# Tuning an antibody Fv against a bacterial response regulator

The target is a DNA-binding response regulator from Pseudomonadota, possibly just one domain of it.

Target sequence: MVPLSNAEFRLLRVFLERPHRVLSREQLLDAARGRSIEAFDRSIDLLVSRLRQKLGDDPKNPQLIKTVRGEGYLFDARELG

Starting Fv: VH: EVKLVESGGGLVQPGGSRKLSCAASGFIGLTTKFAWVRQAPGKGPEWVAFIRLLLDVKYYADTVTGRFTISRENAKNTLYLEMSSLRSEDTAMYYCARTEPGTIRHAPLAYWGQGTSVTVSS VL: DVVMTQTPLSLPVSLGDQASISCRSSQSLLDDDGKNYLHWYLQKPGQSPKLLIYKASNRASGVPDRFSGSGSGTDFTLKISRVEAEDLGVYFCSQSLHYPYTFGGGTKLEIK

This is the structural model for those sequences.
Amino acid sequence: MVPLSNAEFRLLRVFLERPHRVLSREQLLDAARGRSIEAFDRSIDLLVSRLRQKLGDDPKNPQLIKTVRGEGYLFDARELG
Amino acid sequence: EVKLVESGGGLVQPGGSRKLSCAASGFIGLTTKFAWVRQAPGKGPEWVAFIRLLLDVKYYADTVTGRFTISRENAKNTLYLEMSSLRSEDTAMYYCARTEPGTIRHAPLAYWGQGTSVTVSS
Amino acid sequence: DVVMTQTPLSLPVSLGDQASISCRSSQSLLDDDGKNYLHWYLQKPGQSPKLLIYKASNRASGVPDRFSGSGSGTDFTLKISRVEAEDLGVYFCSQSLHYPYTFGGGTKLEIK
């Protein structure tokens, strides 16, 4: 069983609570950490990458957490069927 | 390497109880699904219970609902099937099976253990 | 529950023959993503089932290309172009679109 860090757990909760919505990096950081995004937008990308690995969501062909280029990320809860 | 090893089978009298174990190894992601599938002699497999680790989602076949309970122990990477009120028609080989890493939507059961035999003798 | 019906129940062959096994489902296995959630397994004597074909036509890792799957909706076919001794056993179709997952009753591929 793969444990989640606190940040990974909070990010997952954000996605589970807001499925099928494009969430910007700023929205994800605000909801997961409670702070506005500073100069480290790449920290959310790294966190998403780690979460994808622990979910078993293939980073080369993500099915569950999808990247929306230029906009953010989307959680496709239909993939959990 | 994905490996599943069932244990805990044996002979039991009707109305009795039995707890099966499935020791799992290899990568286990949160979207991994595990199932208990049984197969009576000369018959096709019958799915009896499943669990998806994310959100601990469980389902049971109508033939076992109320009598069987699937559970897991994360510290040991072990799944269980607690069977109660056993009947002769529960006699079967019981397999633990799981989905492929990286396949999530409606994923087939890609890995199966060798099975453990349960015989309910009147 | 989705009923899976296989024909034939027994398929005697000579080595090198082509074999064809049919699976019909009581409900469509075509999902809104355009994919069919129908799978094929081989169970050799004394062994657990092993996945051969997933989502109607995709070979699982290590499965020889003499195995092919086709079909859509409710009608599916598994073909073996040249049967080898290692292919003998019982073949099952299975669906994973509807809970509970269900399996066919099996087709025994055996030597004449």
């Amino acid at each position: 069983m793969v444990p989640l860090s606190n940040a990974e757990f909070r990010l997952l909760r954000v996605f589970l609570e807001r499925p099928h919505r494009v969430l910007s990096r700023e929205q994800l950081l605000d909801a997961a950490r409670g702070r506005s995004i500073e100069a480290f937008d790449r920290s959310i990308d790294l966190l998403v990458s780690r979460l994808r690995q622990k979910l078993g969501d293939d980073p080369k062909n993500p099915q569950l957490i999808k990247t929306v280029r230029g906009e953010g990320y989307l959680f496709d809860a239909r993939e959990l069927g | 390497e994905v490996k599943l090893v069932e244990s805990g089978g044996g002979l039991v009298q009707p109305g009795g109880s039995r707890k099966l174990s499935c020791a799992a190894s290899g990568f286990i992601g949160l979207t991994t699904k595990f199932a208990w599938v049984r197969q009576a002699p000369g018959k096709g497999p019958e799915w009896v219970a499943f669990i998806r680790l994310l959100l601990d989602v469980k389902y049971y076949a109508d033939t076992v609902t109320g009598r069987f309970t699937i559970s897991r122990e994360n510290a040991k990477n072990t799944l269980y099937l607690e069977m109660s009120s056993l009947r002769s028609e529960d006699t079967a080989m019981y397999y633990c099976a799981r989905t492929e890493p990286g396949t999530i939507r409606h994923a087939p059961l890609a890995y199966w253990g060798q099975g453990t035999s349960v015989t309910v003798s009147s | 529950d989705v009923v899976m019906t296989q024909t034939p129940l027994s398929l005697p062959v000579s080595l090198g023959d082509q074999a064809s096994i049919s699976c019909r489902s009581s409900q469509s296995l075509l999902d809104d993503d355009g994919k069919n959630y129908l799978h094929w397994y081989l169970q050799k004597p004394g062994q657990s089932p092993k996945l051969l074909i997933y989502k109607a036509s995709n070979r699982a890792s290590g499965v020889p290309d003499r195995f092919s799957g086709s079909g859509s909706g409710t009608d599916f076919t598994l073909k073996i172009s040249r049967v080898e001794a290692e292919d003998l056993g019982v073949y099952f179709c299975s669906q994973s679109l509807h809970y509970p997952y269900t399996f066919g009753g099996g087709t025994k591929l055996e030597i004449k």

Binder residues carry H: or L: for the heavy or light chain and are numbered sequentially along each, while target residues have no prefix. All structures and binding effects here are a model's predictions, not measurements.

The site brings together the target's N-terminus (M1 to L4), a helix end and loop (K54 to D57), and the C-terminus (E79 to G81). Initially, CDR-H1 lies against M1, L4 and L55, CDR-H2 touches L16, L55 and L80, and CDR-H3 runs along the C-terminus. Each step mutates the best design so far, called the parent sequence.

## Step 1: Across the heavy-chain CDRs

As a result of H:G29L, H:L53N, H:I104M and H:R105D, much predicted affinity is lost. In the parent, H:G29 grazes K54 to G56, H:L53 has no steady contact, H:I104 rests on D57 and L80, and H:R105 forms a salt bridge with E79. The variant has no reliable pose. Aspartate may repel E79, but the four effects cannot be separated.

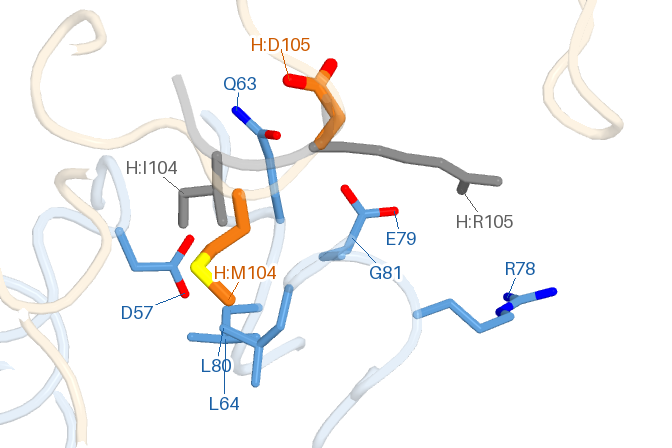
H:I104M and H:R105D overlaid on the parent's pose near D57, E79 and L80, with old side chains gray, new ones orange and target residues blue. Only one of the repeated predictions is pictured each time, with dashes for its possible hydrogen bonds; only those that persist from model to model count as bonds in the text.

## Step 2: Exchanging large and small side chains

With H:G29F, H:K33R, H:L55G and H:G102S, predicted binding weakens sharply. The original H:K33 hydrogen-bonds to the G81 backbone, H:L55 leans on L16, and both glycines skim G56. The model cannot place the variant confidently. Crowding near G56 is one possible cause.

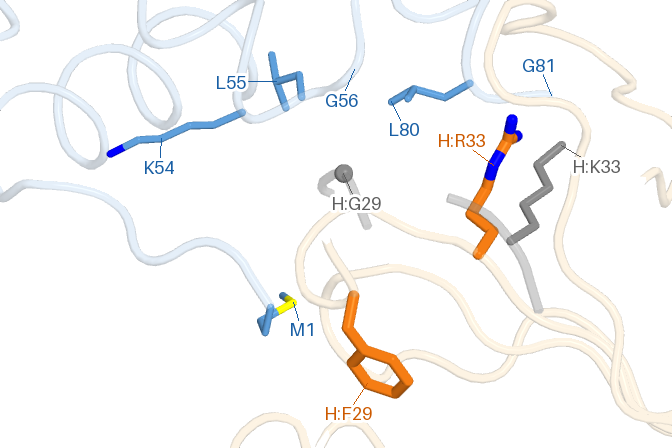
H:K33R and H:G29F overlaid on the parent's pose, with K54 to G56, L80 and G81.

## Step 3: Position H:27

Adding H:F27S to the binder should make binding weaker. The CDR-H1 phenylalanine only brushes Q53 and G56, yet serine leaves no dependable pose. So light a contact explains little; perhaps the ring supports the loop's shape.

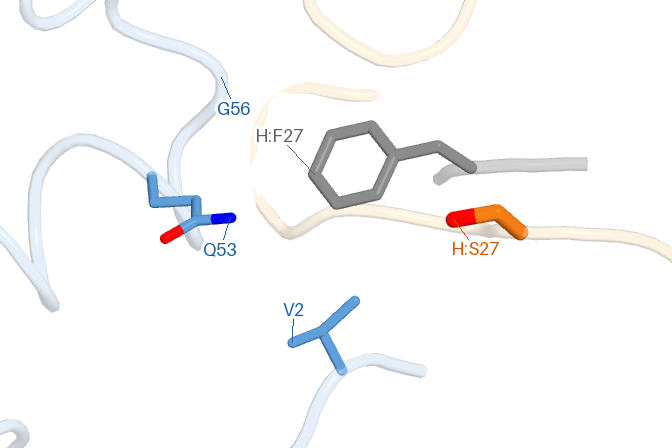
H:F27S beside V2, Q53 and G56.

## Step 4: Positions H:55 and H:108

Within the binder, the H:L55G and H:P108Y changes greatly decrease predicted affinity, and the pose becomes uncertain. Glycine removes the side chain that meets L16. H:P108 has no steady target contact, but its rigid ring may shape CDR-H3. Either change could be responsible.

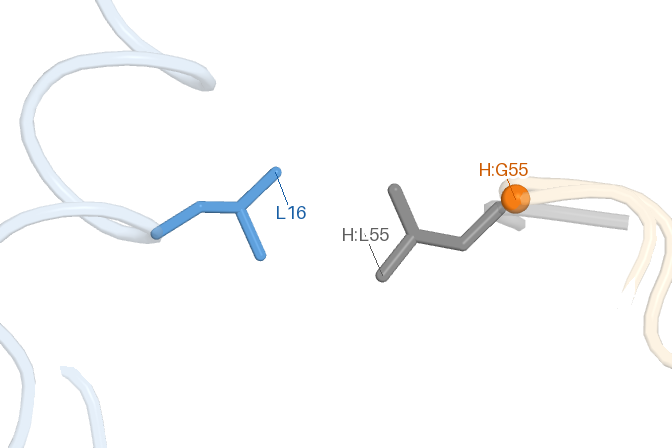
H:L55G overlaid on the parent's pose next to L16.

## Step 5: Mutations in both chains

The variant with H:L53P, H:P108F, L:H98Q and L:Y99N has a predicted affinity far below the parent's, and no convincing pose. Of the original residues, only L:Y99 reaches the target, just grazing G81. Contacts don't explain the drop, though adding one proline and removing another could reshape the loops.

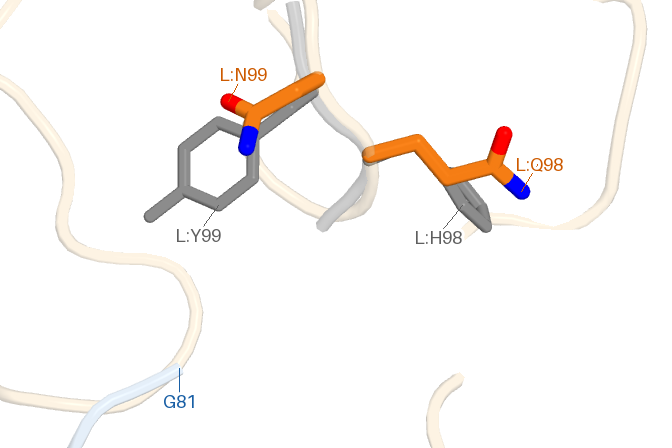
L:Y99N and L:H98Q overlaid on the parent's pose near G81.

## Step 6: Position H:105

As a result of H:R105G, a great deal of predicted affinity is lost. This CDR-H3 arginine lies against E79, pairing with both its charge and its backbone. Glycine cannot form the salt bridge and may loosen the loop, which could explain why no reliable pose emerges.

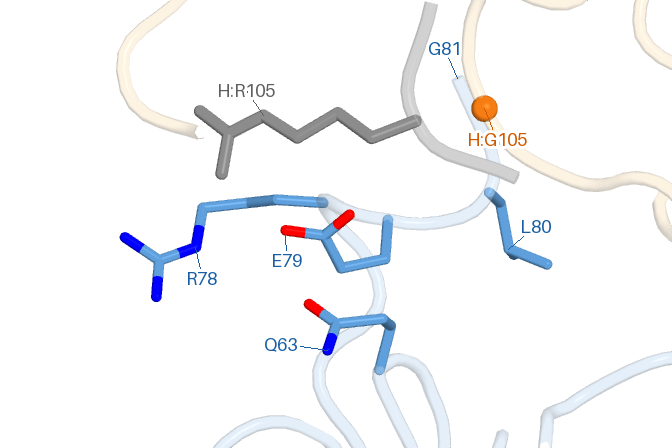
H:R105G near Q63 and R78 to G81.

## Step 7: Position H:101

With H:P101V, predicted binding improves. The CDR-H3 proline has no steady contact, whereas valine settles against G56, and H:L30 gains a backbone hydrogen bond to L55. A compact nonpolar group plausibly suits the exposed backbone of a glycine. This variant becomes the parent sequence.

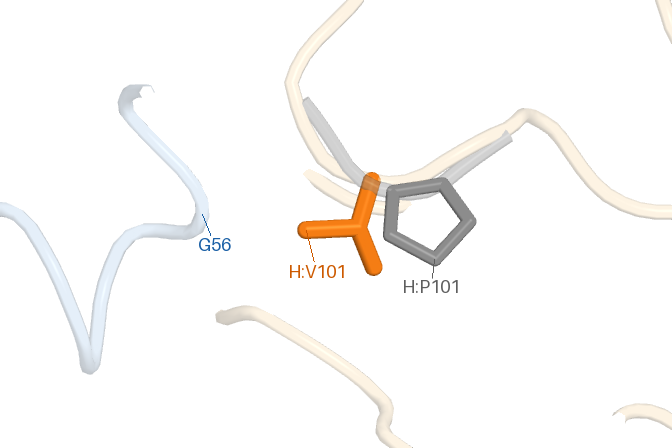
H:P101V beside G56.

## Step 8: Position H:31

Adding H:T31M should make binding much weaker. Threonine in CDR-H1 sits on L55, hydrogen-bonding to its backbone through both main chain and side chain. Methionine keeps the main-chain bond and reaches L64 and L80, but has no hydroxyl. Meanwhile, H:L54 loses L55 and L80, and H:I104 loses L80, suggesting that the longer side chain displaces its neighbors in this parent.

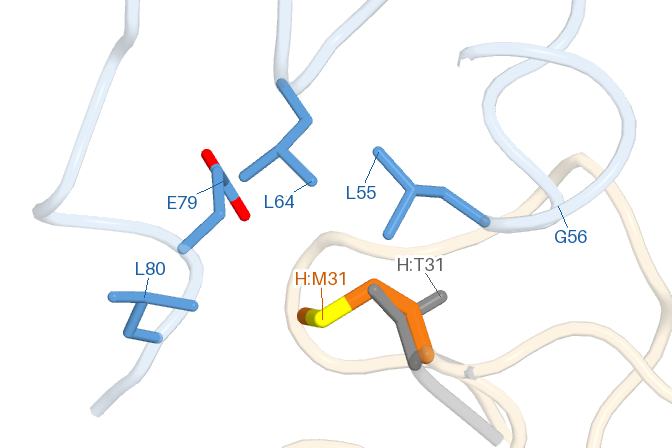
H:T31M among L55, L64, E79 and L80.

## Step 9: Position H:29

The H:G29A change leaves predicted affinity about the same. Like glycine, alanine only skims K54 to G56. The backbone bonds from H:L30 and H:T31 to L55 disappear, as does the H:V101 contact with G56, with no clear cost. The parent stays.

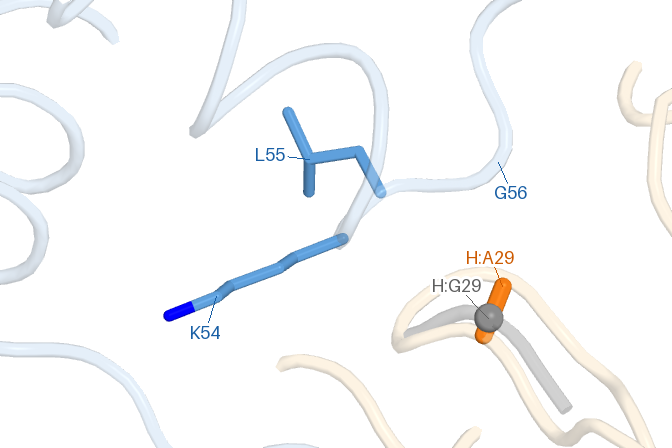
H:G29A alongside K54, L55 and G56.

## Step 10: Positions H:30 and L:99

The variant with H:L30K and L:Y99N appears, in the model, to have far lower affinity than the parent. Lysine keeps leucine's contacts with M1, L4 and L55 and its backbone bonds, while asparagine loses a faint touch on G81. Contacts hardly explain this. A charge may be costly on that nonpolar patch, but the light-chain mutation could also contribute.

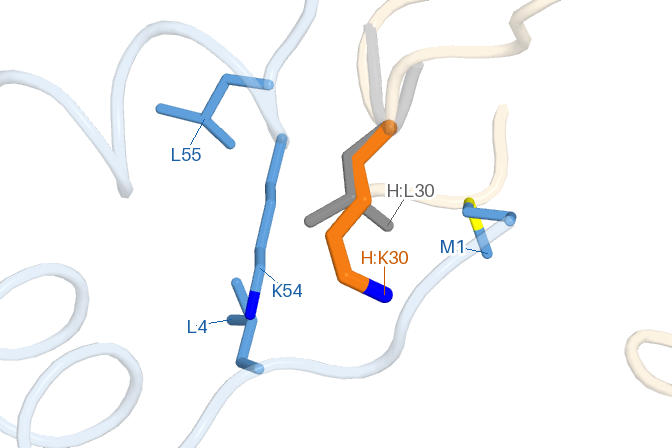
H:L30K against M1, L4, K54 and L55.

## Step 11: Around the site

As a result of H:L30E, H:R52L, H:I104Y and L:Y99T, predicted affinity falls steeply, leaving no trustworthy pose. Glutamate brings charge to the same nonpolar patch, and leucine cannot make the H:R52 hydrogen bond to the L80 backbone. Tyrosine may crowd the isoleucine's space among D57, L64 and L80, while L:99 is peripheral. No single cause is isolated.

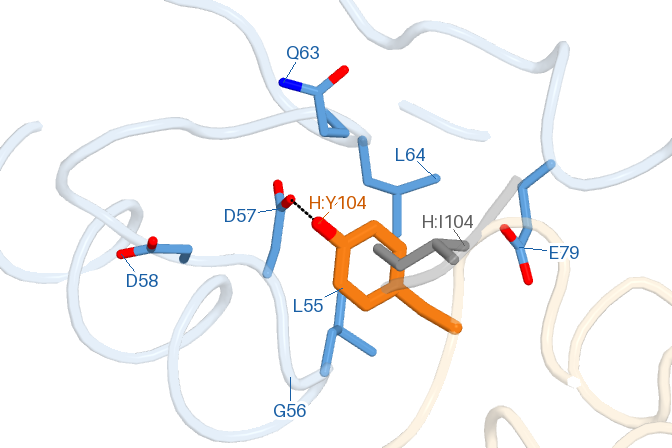
H:I104Y near D57, Q63, L64 and E79.

## Step 12: Positions H:30 and L:99 again

With H:L30Y and L:Y99R, predicted binding improves. Tyrosine keeps leucine's contacts, adds packing against K54 and hydrogen-bonds to the V2 backbone. Its ring can cover the nonpolar patch while its hydroxyl finds a polar partner. L:R99 still only grazes G81, so the contacts point toward H:Y30, though neither mutation is tested alone. Both carry forward.

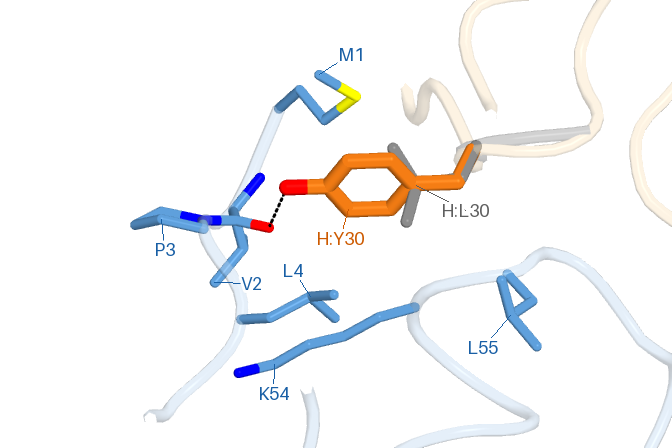
H:L30Y against M1 to L4, K54 and L55.

## Step 13: CDR-H1 and the light chain

Adding H:G29A, H:T31M, L:Y37V and L:H98N should make binding tighter. Alanine now rests on L55, and methionine trades threonine's hydroxyl bond for reach across L55, L64, E79 and L80. Neither light-chain position has a steady contact before or after.

The surroundings shift too. H:K33 leaves G81 for a salt bridge with E79, H:R52 bonds to the E79 backbone, and the H:I104 backbone bonds to Q63. H:Y30 loses its backbone bond to L55, and H:L54 loses L80. This rearrangement may accommodate methionine better than in step 8. All four mutations join the parent sequence.

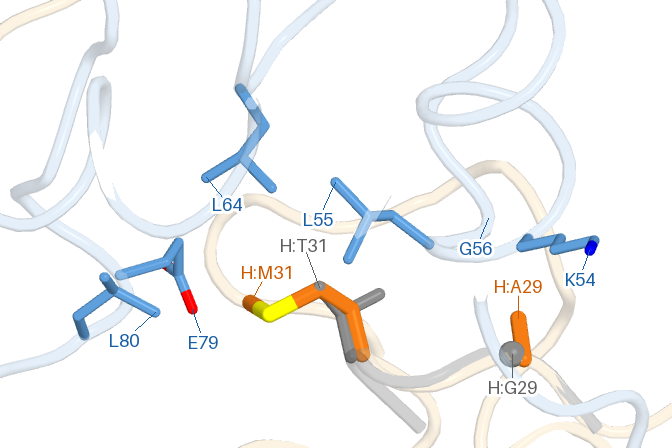
H:T31M and H:G29A with K54 to G56, L64, E79 and L80.

## Step 14: Positions H:55 and L:35

Together, H:L55F and L:K35N barely alter predicted affinity. H:L55 no longer contacts the target steadily in this parent, and the larger phenylalanine reaches L16. L:35 makes no steady contact with either side chain. Neither mutation is kept.

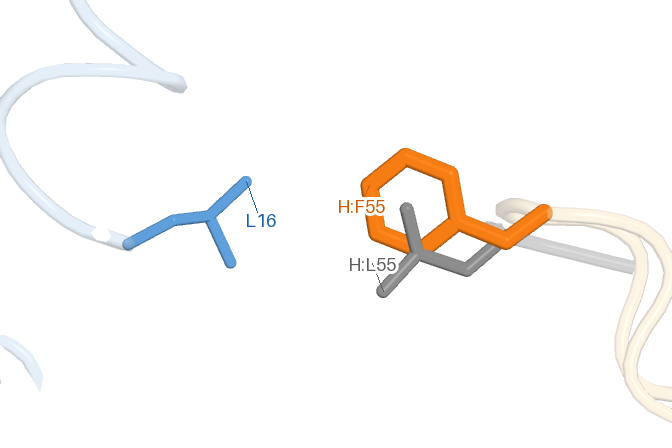
H:L55F next to L16.

## Step 15: Position H:54

The H:L54F variant's modelled affinity is lower than the parent's. Leucine in CDR-H2 sits on L55, whereas phenylalanine meets L12, L16 and L80 instead, and H:A29 also loses L55. Covering L55 seems to matter more than reaching these other leucines.

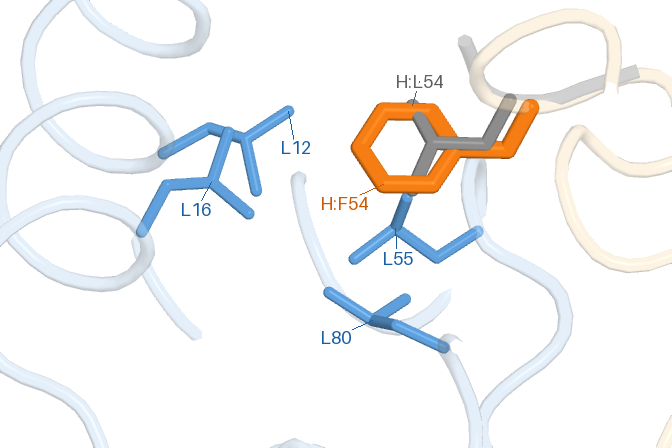
H:L54F among L12, L16, L55 and L80.

## Step 16: Position H:55

With H:L55F alone, predicted binding holds steady. The ring again reaches L16 where leucine does not, suggesting that this contact adds little and that L:K35N masked no benefit in step 14. The parent is unchanged.

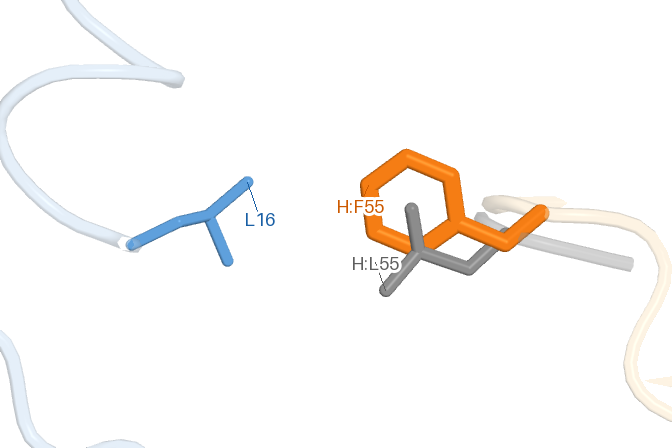
H:L55F beside L16.

## Step 17: Position H:31 again

Restoring threonine with H:M31T should make binding weaker. The hydroxyl bond to L55 returns, but this position no longer reaches L64, E79 or L80. H:K33 switches back to G81 and H:L54 regains L80, while H:R52 loses E79 and H:A29 loses L55. L:D33 also ends up near the like-charged E79. Methionine is therefore favored in this parent, the reverse of step 8, and it stays.

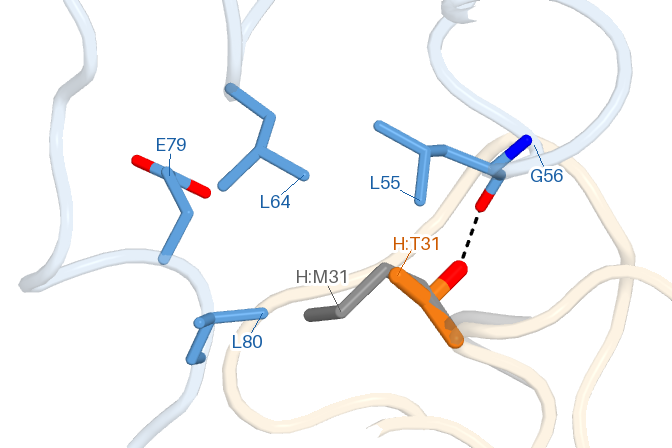
H:M31T among L55, L64, E79 and L80.

## What the target wants

The best design comes from step 13 and carries H:G29A, H:L30Y, H:T31M, H:P101V, L:Y37V, L:H98N and L:Y99R. It is predicted to bind far better than the start, with moderate confidence in the interface.

Final Fv: VH: EVKLVESGGGLVQPGGSRKLSCAASGFIAYMTKFAWVRQAPGKGPEWVAFIRLLLDVKYYADTVTGRFTISRENAKNTLYLEMSSLRSEDTAMYYCARTEVGTIRHAPLAYWGQGTSVTVSS VL: DVVMTQTPLSLPVSLGDQASISCRSSQSLLDDDGKNVLHWYLQKPGQSPKLLIYKASNRASGVPDRFSGSGSGTDFTLKISRVEAEDLGVYFCSQSLNRPYTFGGGTKLEIK

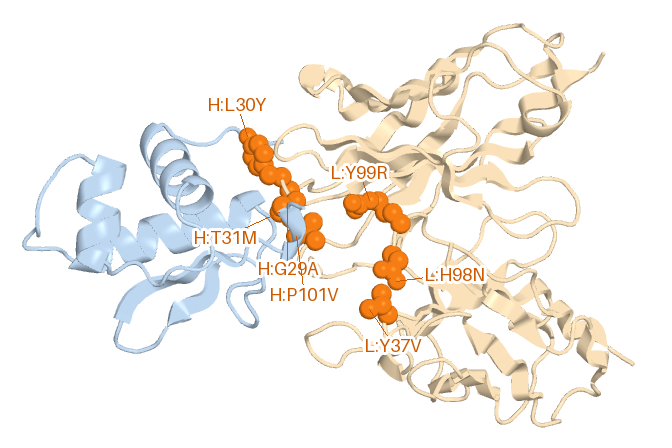
The whole final complex, with the target pale blue, the binder pale orange and side chains that differ from the start as orange spheres.

The predictions favor nonpolar cover centered on L55, supplied by a small H:A29, an aromatic H:Y30, a flexible H:M31 and an aliphatic H:L54. Tyrosine also spans M1 and L4 and bonds to V2, while methionine helps only in the right surroundings. Nearby, G56 takes a compact valine at H:101 and a backbone bond from H:G102.

The C-terminal side is more polar. H:K33 pairs with E79, H:R52 and H:H106 bond to its backbone, and L:D32 and L:D33 pair with R78. H:I104 and H:R105 lie against Q63. That arginine is strongly preferred over glycine in the starting design, although it ends up near the like-charged R78.

The predictions argue against serine at H:27, glycine at H:105 and phenylalanine at H:54, and show no reward for reaching L16 from H:55. Charge at H:30, bulk at H:29 and replacing H:P108 also look risky, though each appears only alongside other mutations.